A binder for this site on alkyltransferase-like protein 1 from Ustilaginomycotina has to reconcile two kinds of chemistry. The target's helices expose methionine, alanine and tyrosine, which can be shielded from water, directly beside arginine and lysine, whose charged tips need either water or a polar partner.

Target sequence: MDAEVFHARVYDLVRDIPSGKVTTYGQIAKLAGYPRHARMVGAALKYLQDTTVPWQRVVGSGGVISERGDGGEGAAHQANLLRSEGVEVVPAQSDRGRWRVHSFAAYAWGT

Starting nanobody: QVQLVESGGGLVQAGGSLRLSCAASGYTPGIYIMGWFRQAPGKEREGVAAMDTDGDFTLYADSVKGRFTISRDKGKNTVYLQMDSLKPEDTATYYCAADYSDSSGRWRIQWGQGTQVTVSS

Here is the predicted structure of the unmutated complex.
Amino acid sequence: MDAEVFHARVYDLVRDIPSGKVTTYGQIAKLAGYPRHARMVGAALKYLQDTTVPWQRVVGSGGVISERGDGGEGAAHQANLLRSEGVEVVPAQSDRGRWRVHSFAAYAWGT
Amino acid sequence: QVQLVESGGGLVQAGGSLRLSCAASGYTPGIYIMGWFRQAPGKEREGVAAMDTDGDFTLYADSVKGRFTISRDKGKNTVYLQMDSLKPEDTATYYCAADYSDSSGRWRIQWGQGTQVTVSS
């Protein structure tokens, strides 16, 4: 598998997400042509962020903002960036994360 | 429950090479990505390289492409970072990281203690 092609494709797709909209790691993986690799989308955005890529607009299934093992700092930062774009982020009652996008379907981008 | 042991850091002249290793132990069946981050004084921690456990994907930061190579031992949860053509800008504490699913299915990350890499000019 060509990691450079996957990496570039993911970043291009994420750049296409409009401000005020979100999508999931799984949807980006599907659009990139690698539907089984949602975790690698997360890795590309977590490990190798390009400052021009609006990484905050990619969230977990159902709008969950994933924990990053940093005491909640990264997830809170993502939540604040999304709020600054007009996306409503609320507390989640889920062990997958402490924040989520409220009414995810209202903000969803990409079919 | 996952434990990471790093080694291989040190002092090297610019243009030189180092090889870092990171062995995971404990509950390892849930590990799906292993990789390396680095943090220089006064800077944010940044990703360097990552590899999935199936070997299908490798990711590199643009600043290290062509100079660093991540690899793994098949059948073991050990990853290596071969660092060639080192520059003073590569000076940092290097941390191994393992992304895993715990027994409850939650996505977690475990960090190593860090190993210092210092590149002198």
């Amino acid at each position: 598998m060509d990691a450079e092609v996957f990496h570039a494709r993911v970043y291009d797709l994420v750049r296409d997400i409009p401000s005020g909209k979100v999508t999931t790691y799984g949807q980006i993986a599907k659009l990139a042509g690698y539907p089984r690799h949602a975790r690698m989308v997360g890795a590309a955005l977590k490990y190798l962020q390009d400052t021009t890529v609006p990484w905050q607009r990619v969230v977990g299934s159902g709008g969950v903002i994933s924990e990053r093992g940093d005491g909640g700092e990264g997830a809170a930062h993502q939540a604040n960036l999304l709020r600054s774009e007009g996306v409503e982020v609320v507390p989640a009652q889920s062990d997958r994360g402490r924040w989520r996008v409220h009414s995810f379907a209202a903000y969803a981008w990409g079919t | 429950q996952v434990q990471l042991v790093e080694s291989g850091g040190g002092l090297v002249q610019a243009g030189g090479s180092l090889r870092l290793s990171c062995a995971a132990s404990g509950y390892t069946p849930g590990i799906y990505i292993m990789g390396w981050f680095r943090q220089a004084p006064g800077k944010e921690r940044e990703g360097v390289a990552a590899m999935d456990t199936d070997g299908d994907f490798t990711l590199y930061a643009d600043s290290v492409k062509g100079r660093f190579t991540i690899s793994r031992d098949k059948g073991k949860n050990t990853v290596y970072l071969q660092m060639d053509s080192l520059k003073p800008e590569d000076t940092a504490t290097y941390y191994c990281a393992a992304d895993y699913s715990d027994s409850s299915g939650r996505w977690r990350i475990q960090w190593g203690q860090g190993t210092q890499v210092t590149v002198s000019s």

At the outset, binder I33, F37 and A50 gather around target Y47, while CDR2 covers target M40, A43 and A44. Binder Y32, S101 and W107 meet target R39, and binder D99 forms a salt bridge with target K46.

All structures and outcomes here are computed predictions of the interface, untested by experiment. Each design makes one or more swaps in the template, the best design so far, and is compared with it.

## Design 1: A97H

With A97H, at the base of CDR3, the design ranks lower. The alanine only grazes target Y47, and the variant cannot be placed reliably. Histidine may be too bulky or polar for this spot.

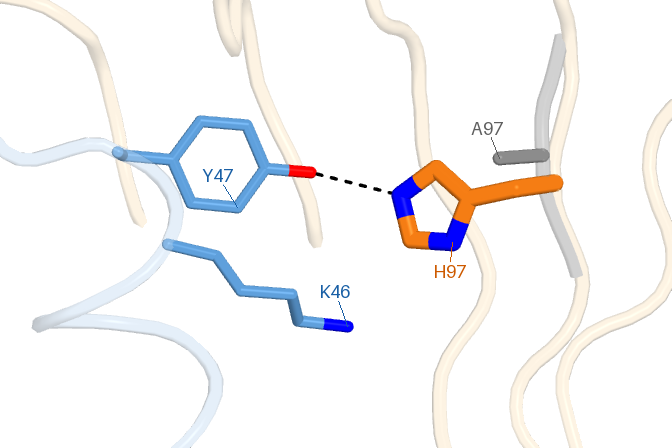
A97H near target K46 and Y47, with the old side chain gray, the new one orange and target residues blue. Only one of the repeated predictions is pictured each time, with dashes for its possible hydrogen bonds; the text counts only contacts that most of the models share.

## Design 2: A50F+L59W

The predicted effect of A50F+L59W in CDR2 is negative. In the template, A50 rests against target Y47 and L59 against target A43 and A44. No dependable complex emerges with the two rings, which may crowd a closely fitted surface.

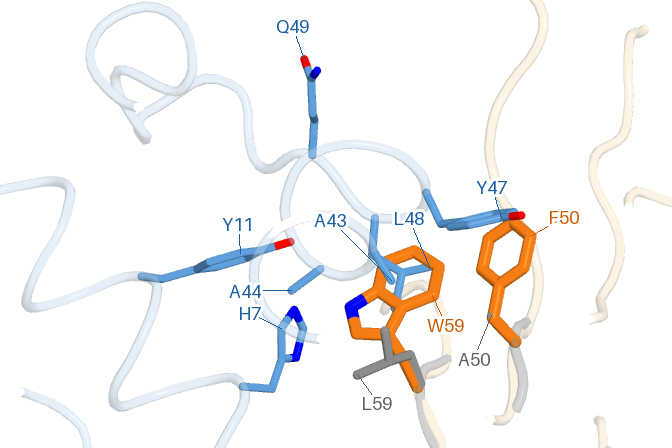
A50F+L59W laid onto the template's pose, near target H7, A43, A44 and Y47.

## Design 3: D54N+S101L

D54N+S101L gives a poorer predicted binder. D54 in CDR2 has no consistent partner, whereas S101 in CDR3 hydrogen-bonds to target R39. The new contacts are uncertain, but leucine's side chain cannot accept that bond, a plausible part of the cost.

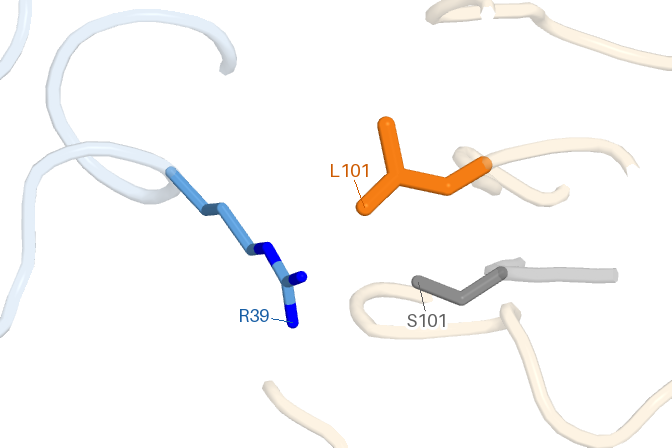
S101L beside target R39.

## Design 4: F57W+S101E

With F57W+S101E, predicted binding is improved. In CDR2, F57 lies against target F6, H37 and M40; tryptophan instead meets target M1, H7 and A43 and hydrogen-bonds to H7. Glutamate at 101 turns the hydrogen bond with target R39 into a salt bridge. Binder framework E46 and the backbone of binder G47 also gain hydrogen bonds to target Q49.

Indole offers a broad face with a polar NH, and carboxylate complements arginine, so either swap could contribute. Both enter the template.

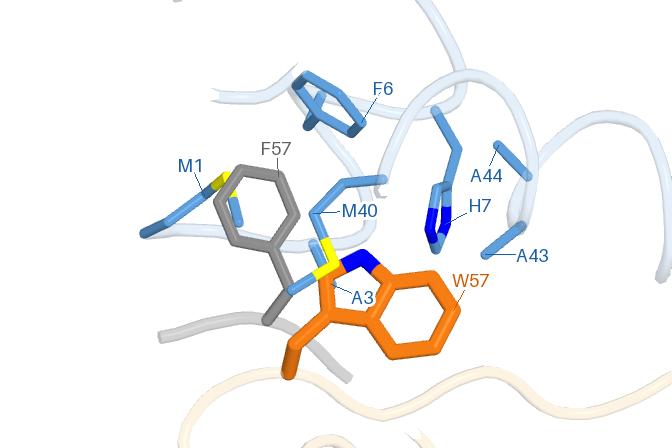
F57W among target M1, F6, H7, M40 and A43.

## Design 5: L59V

L59V is predicted to be damaging. In the new template, this CDR2 leucine touches both H7 and Y47 of the target. The variant has no trustworthy placement, but valine, one carbon smaller, probably spans that gap less well.

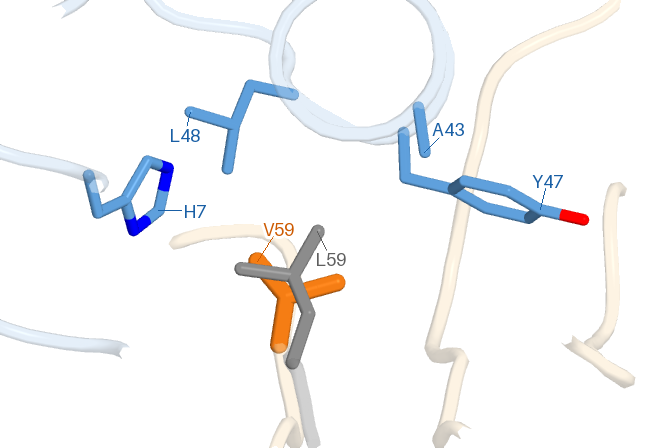
L59V with target H7, A43, Y47 and L48.

## Design 6: L59I+E101A

The L59I+E101A design ranks far lower. Alanine cannot keep the salt bridge to target R39, and isoleucine moves the branch point of the side chain facing target H7 and Y47. Lost charge and altered shape may both count, although the resulting complex is unresolved.

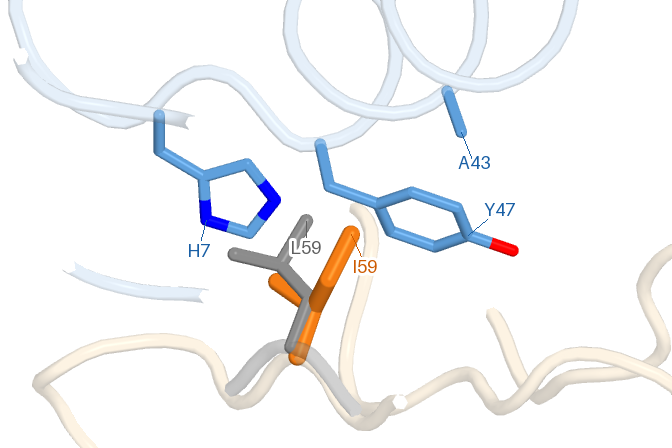
L59I with target H7, A43 and Y47.

## Design 7: Y32R+D52R

For Y32R+D52R, the predicted effect is strongly negative. Y32 in CDR1 leans on target R39, and D52 in CDR2 on target M40. The variant finds no convincing position, perhaps because two added positive charges approach an already basic patch.

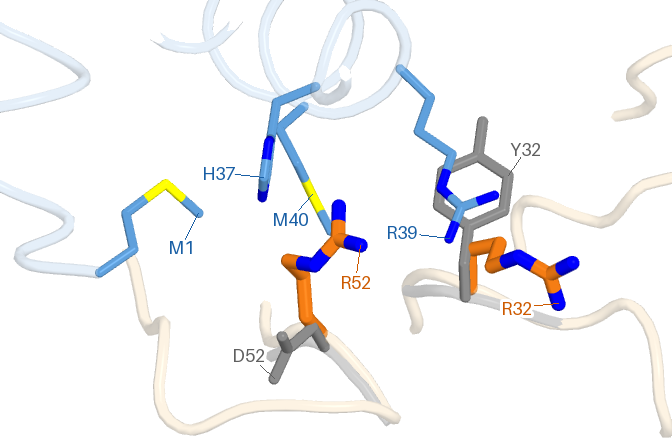
Y32R+D52R laid onto the template's pose, near target H37, R39 and M40.

## Design 8: Y32E+W107Y

Predicted binding is reduced by Y32E+W107Y. Both original rings contact target R39, and W107 in CDR3 also reaches target Y25 and A38. Glutamate could in principle pair with the arginine, but no reliable structure supports this, and the effects of the two swaps cannot be separated.

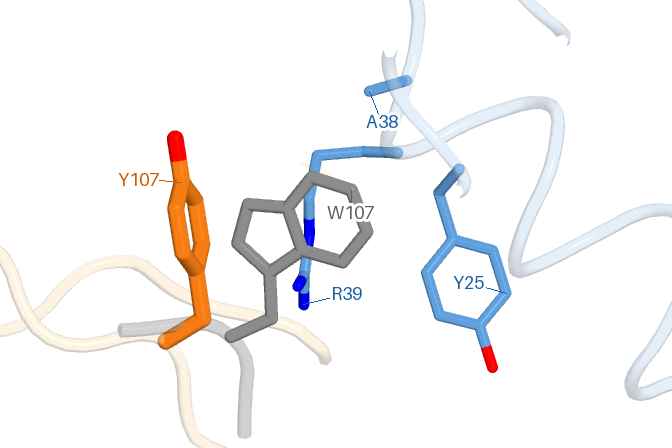
W107Y beside target Y25, A38 and R39.

## Design 9: L59A

L59A makes a much poorer predicted binder. Its arrangement is unclear, but a methyl group is unlikely to replace leucine's contacts with target H7 and Y47. The penalty exceeds that of valine, suggesting that nonpolar reach matters here.

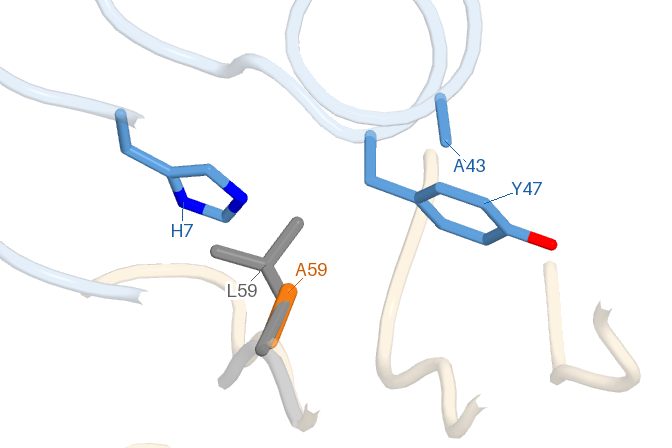
L59A facing target H7, A43 and Y47.

## Design 10: D99E

D99E in CDR3 ranks lower than the template. Aspartate forms the salt bridge to target K46; glutamate keeps the charge yet yields no well-defined complex. Its extra methylene may carry the carboxylate out of position.

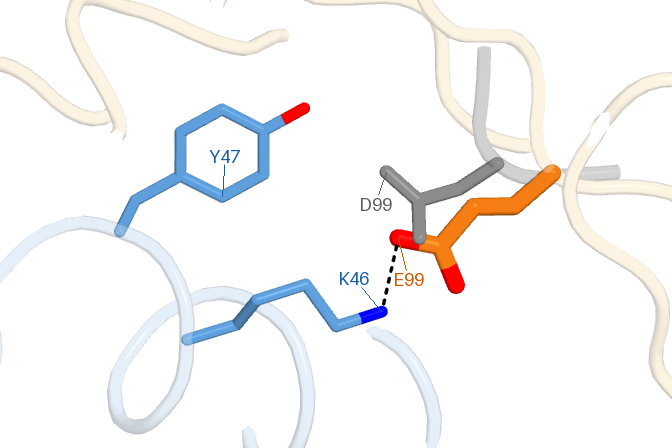
D99E beside target K46 and Y47.

## Design 11: Y32N+I33R

Y32N+I33R in CDR1 is predicted to be very damaging. The swaps remove the ring against target R39 and the hydrocarbon against target M40, and their new contacts cannot be assigned. Lost nonpolar surface and a positive charge near R39 are both possible causes.

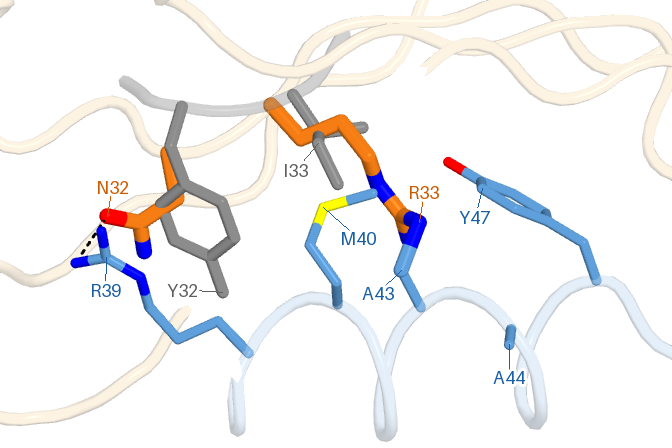
Y32N+I33R near target R39, M40, A43 and Y47.

## Design 12: G35W

G35W, at the end of CDR1, has a negative predicted effect. Glycine makes only glancing contact with target Y47, and the tryptophan variant does not settle into a clear position. Sparse contact need not mean a cavity, and there may be no room for an indole.

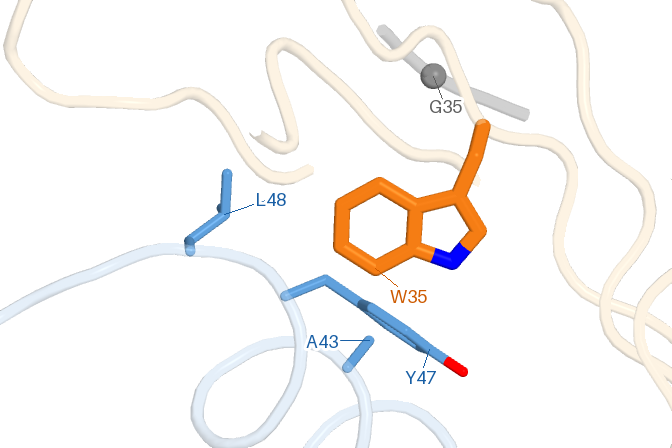
G35W near target A43, Y47 and L48.

## Design 13: W57T

With W57T, predicted binding is reduced. Tryptophan covers target M1, H7 and A43 and hydrogen-bonds to H7. Threonine's contacts are undetermined; although it too can form hydrogen bonds, it is probably too short to serve this patch.

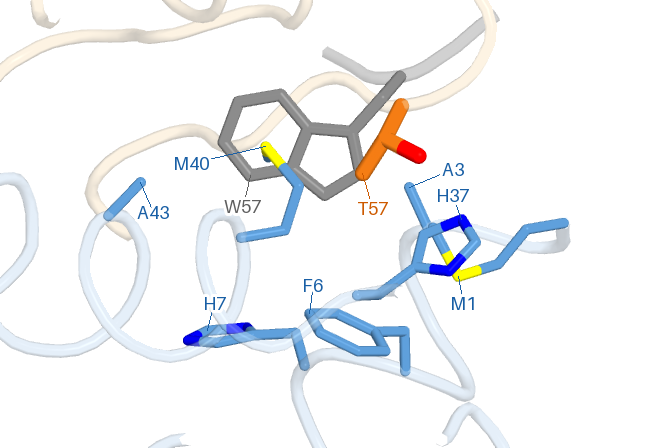
W57T among target M1, F6, H7, M40 and A43.

## Design 14: W107D

W107D is predicted to be advantageous. The ring's contacts with target Y25, A38 and R39 give way to a salt bridge with R39, which binder E101 also engages. Arginine's guanidinium can serve more than one carboxylate, and here charge pairing appears to be worth more than aromatic coverage. D107 joins the template.

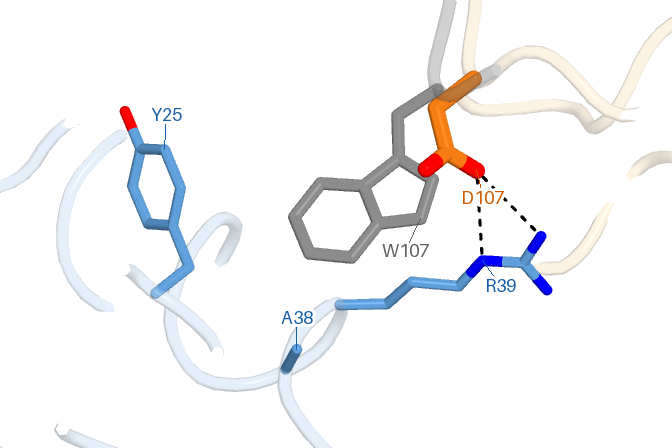
W107D beside target Y25, A38 and R39.

## Design 15: Y32D

Y32D greatly reduces predicted binding. It removes the tyrosine lying against target R39 and leaves no credible model of the complex. With binder E101 and D107 already paired to that arginine, another acid may add repulsion while sacrificing useful ring contact.

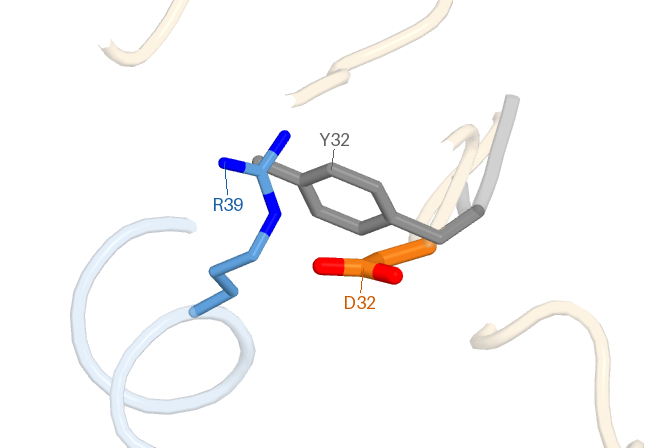
Y32D beside target R39.

## Design 16: I109M

I109M in CDR3 gives a better predicted binder. Both side chains lie against target K46 and R68, so the contacts alone do not explain the gain. Flexible, unbranched methionine may fit the hydrocarbon stems of these residues more closely. The swap is carried into the template.

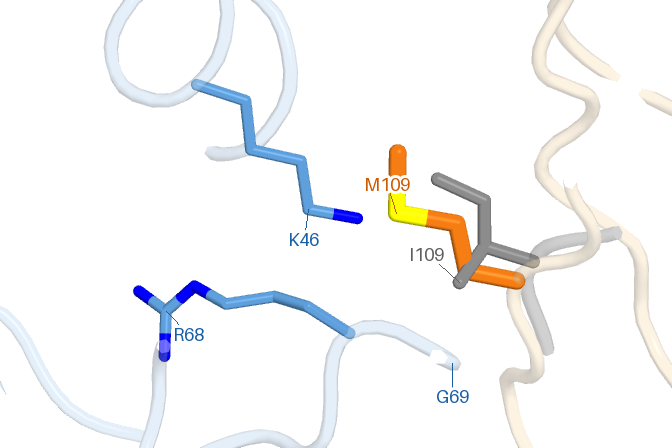
I109M with target K46, R68 and G69.

## Design 17: Y32K+G35S

The Y32K+G35S design ranks lower. Lysine still contacts target R39, and serine, like glycine, merely brushes target Y47, but the nanobody shifts. Binder I33 gains contact with target R39, binder W57 reaches target F6, and the backbones of binder G47 and target Y47 form a hydrogen bond.

In exchange, binder F37 leaves target K46, and binder E46 and G47 lose their hydrogen bonds to target Q49. These framework losses may outweigh the gains.

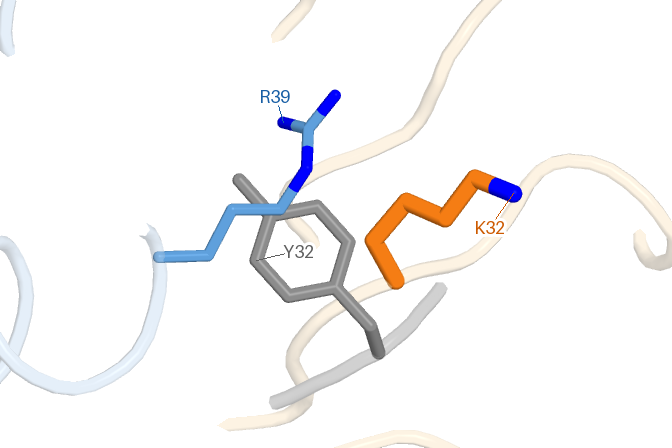
Y32K beside target R39.

## Design 18: T58L+R106S

After T58L+R106S, predicted binding is essentially unchanged. Either residue at 58 in CDR2 only skims target A3 and H7. In CDR3, serine gives up the salt bridge from R106 to target D95, making faint contact with D95 and target R96. Binder R108 gains a hydrogen bond to the D95 backbone, which may compensate. The template keeps T58 and R106.

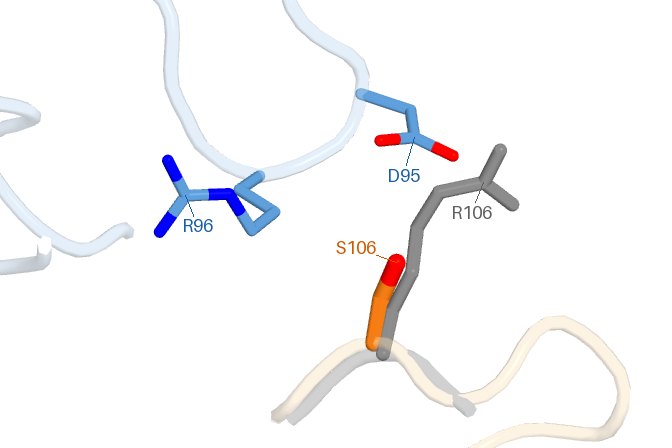
R106S near target D95 and R96.

## Design 19: D107V

The predicted effect of D107V is negative. The salt bridge to target R39 disappears, and valine makes only marginal contact with target R39 and K46. Binder W57 picks up target A3, apparently too little to compensate. This supports the inference that D107 contributes through its charge, beyond simply being smaller than tryptophan.

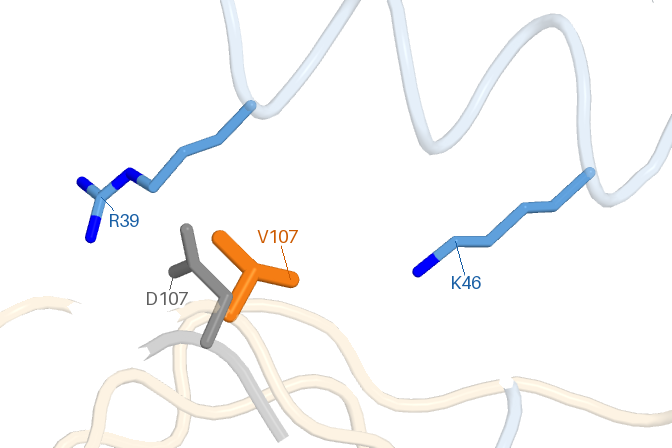
D107V near target R39 and K46.

## The resulting nanobody

Design 16, carrying F57W+S101E+W107D+I109M, is the best overall. It ranks far higher than the starting nanobody, although confidence in its predicted interface is moderate.

Final sequence: QVQLVESGGGLVQAGGSLRLSCAASGYTPGIYIMGWFRQAPGKEREGVAAMDTDGDWTLYADSVKGRFTISRDKGKNTVYLQMDSLKPEDTATYYCAADYEDSSGRDRMQWGQGTQVTVSS

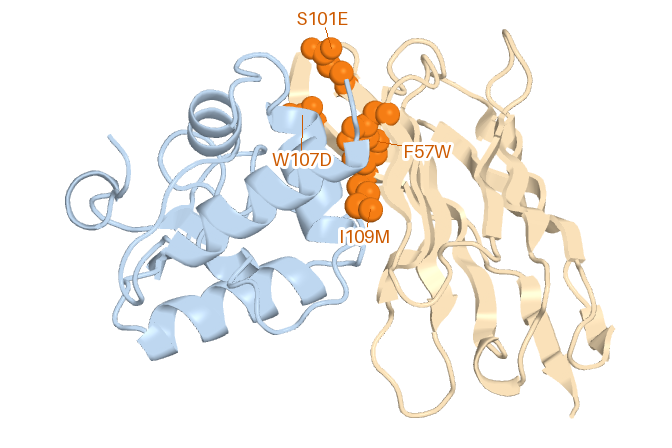
The final complex, with the target pale blue, the binder pale orange and the side chains changed by F57W+S101E+W107D+I109M as orange spheres.

## What the target asks of a binder

The predictions favor acids at particular binder positions: glutamate at 101 and aspartate at 107 for target R39, and aspartate rather than glutamate at 99 for target K46. Proximity to a positive charge is not enough, since position 32 also faces R39 and fares best as tyrosine, though only its replacement by aspartate is tested alone.

Across the helices, they favor tryptophan at binder 57, against target M1, H7, M40 and A43, and leucine at 59, against target H7, A44 and Y47. Methionine at binder 109 suits target K46 and R68. Binder I33 and D52 remain against target M40, while the framework contributes F37 beside target K46 and Y47, along with hydrogen bonds to target Q49. Binder positions 58 and 106 appear more permissive.

The predictions disfavor shortening binder 57 or 59 and adding bulk at 35 or 97, close to target Y47. Paired swaps also suggest, less firmly, avoiding a large ring at binder 50 and positive charges at 32, 33 and 52.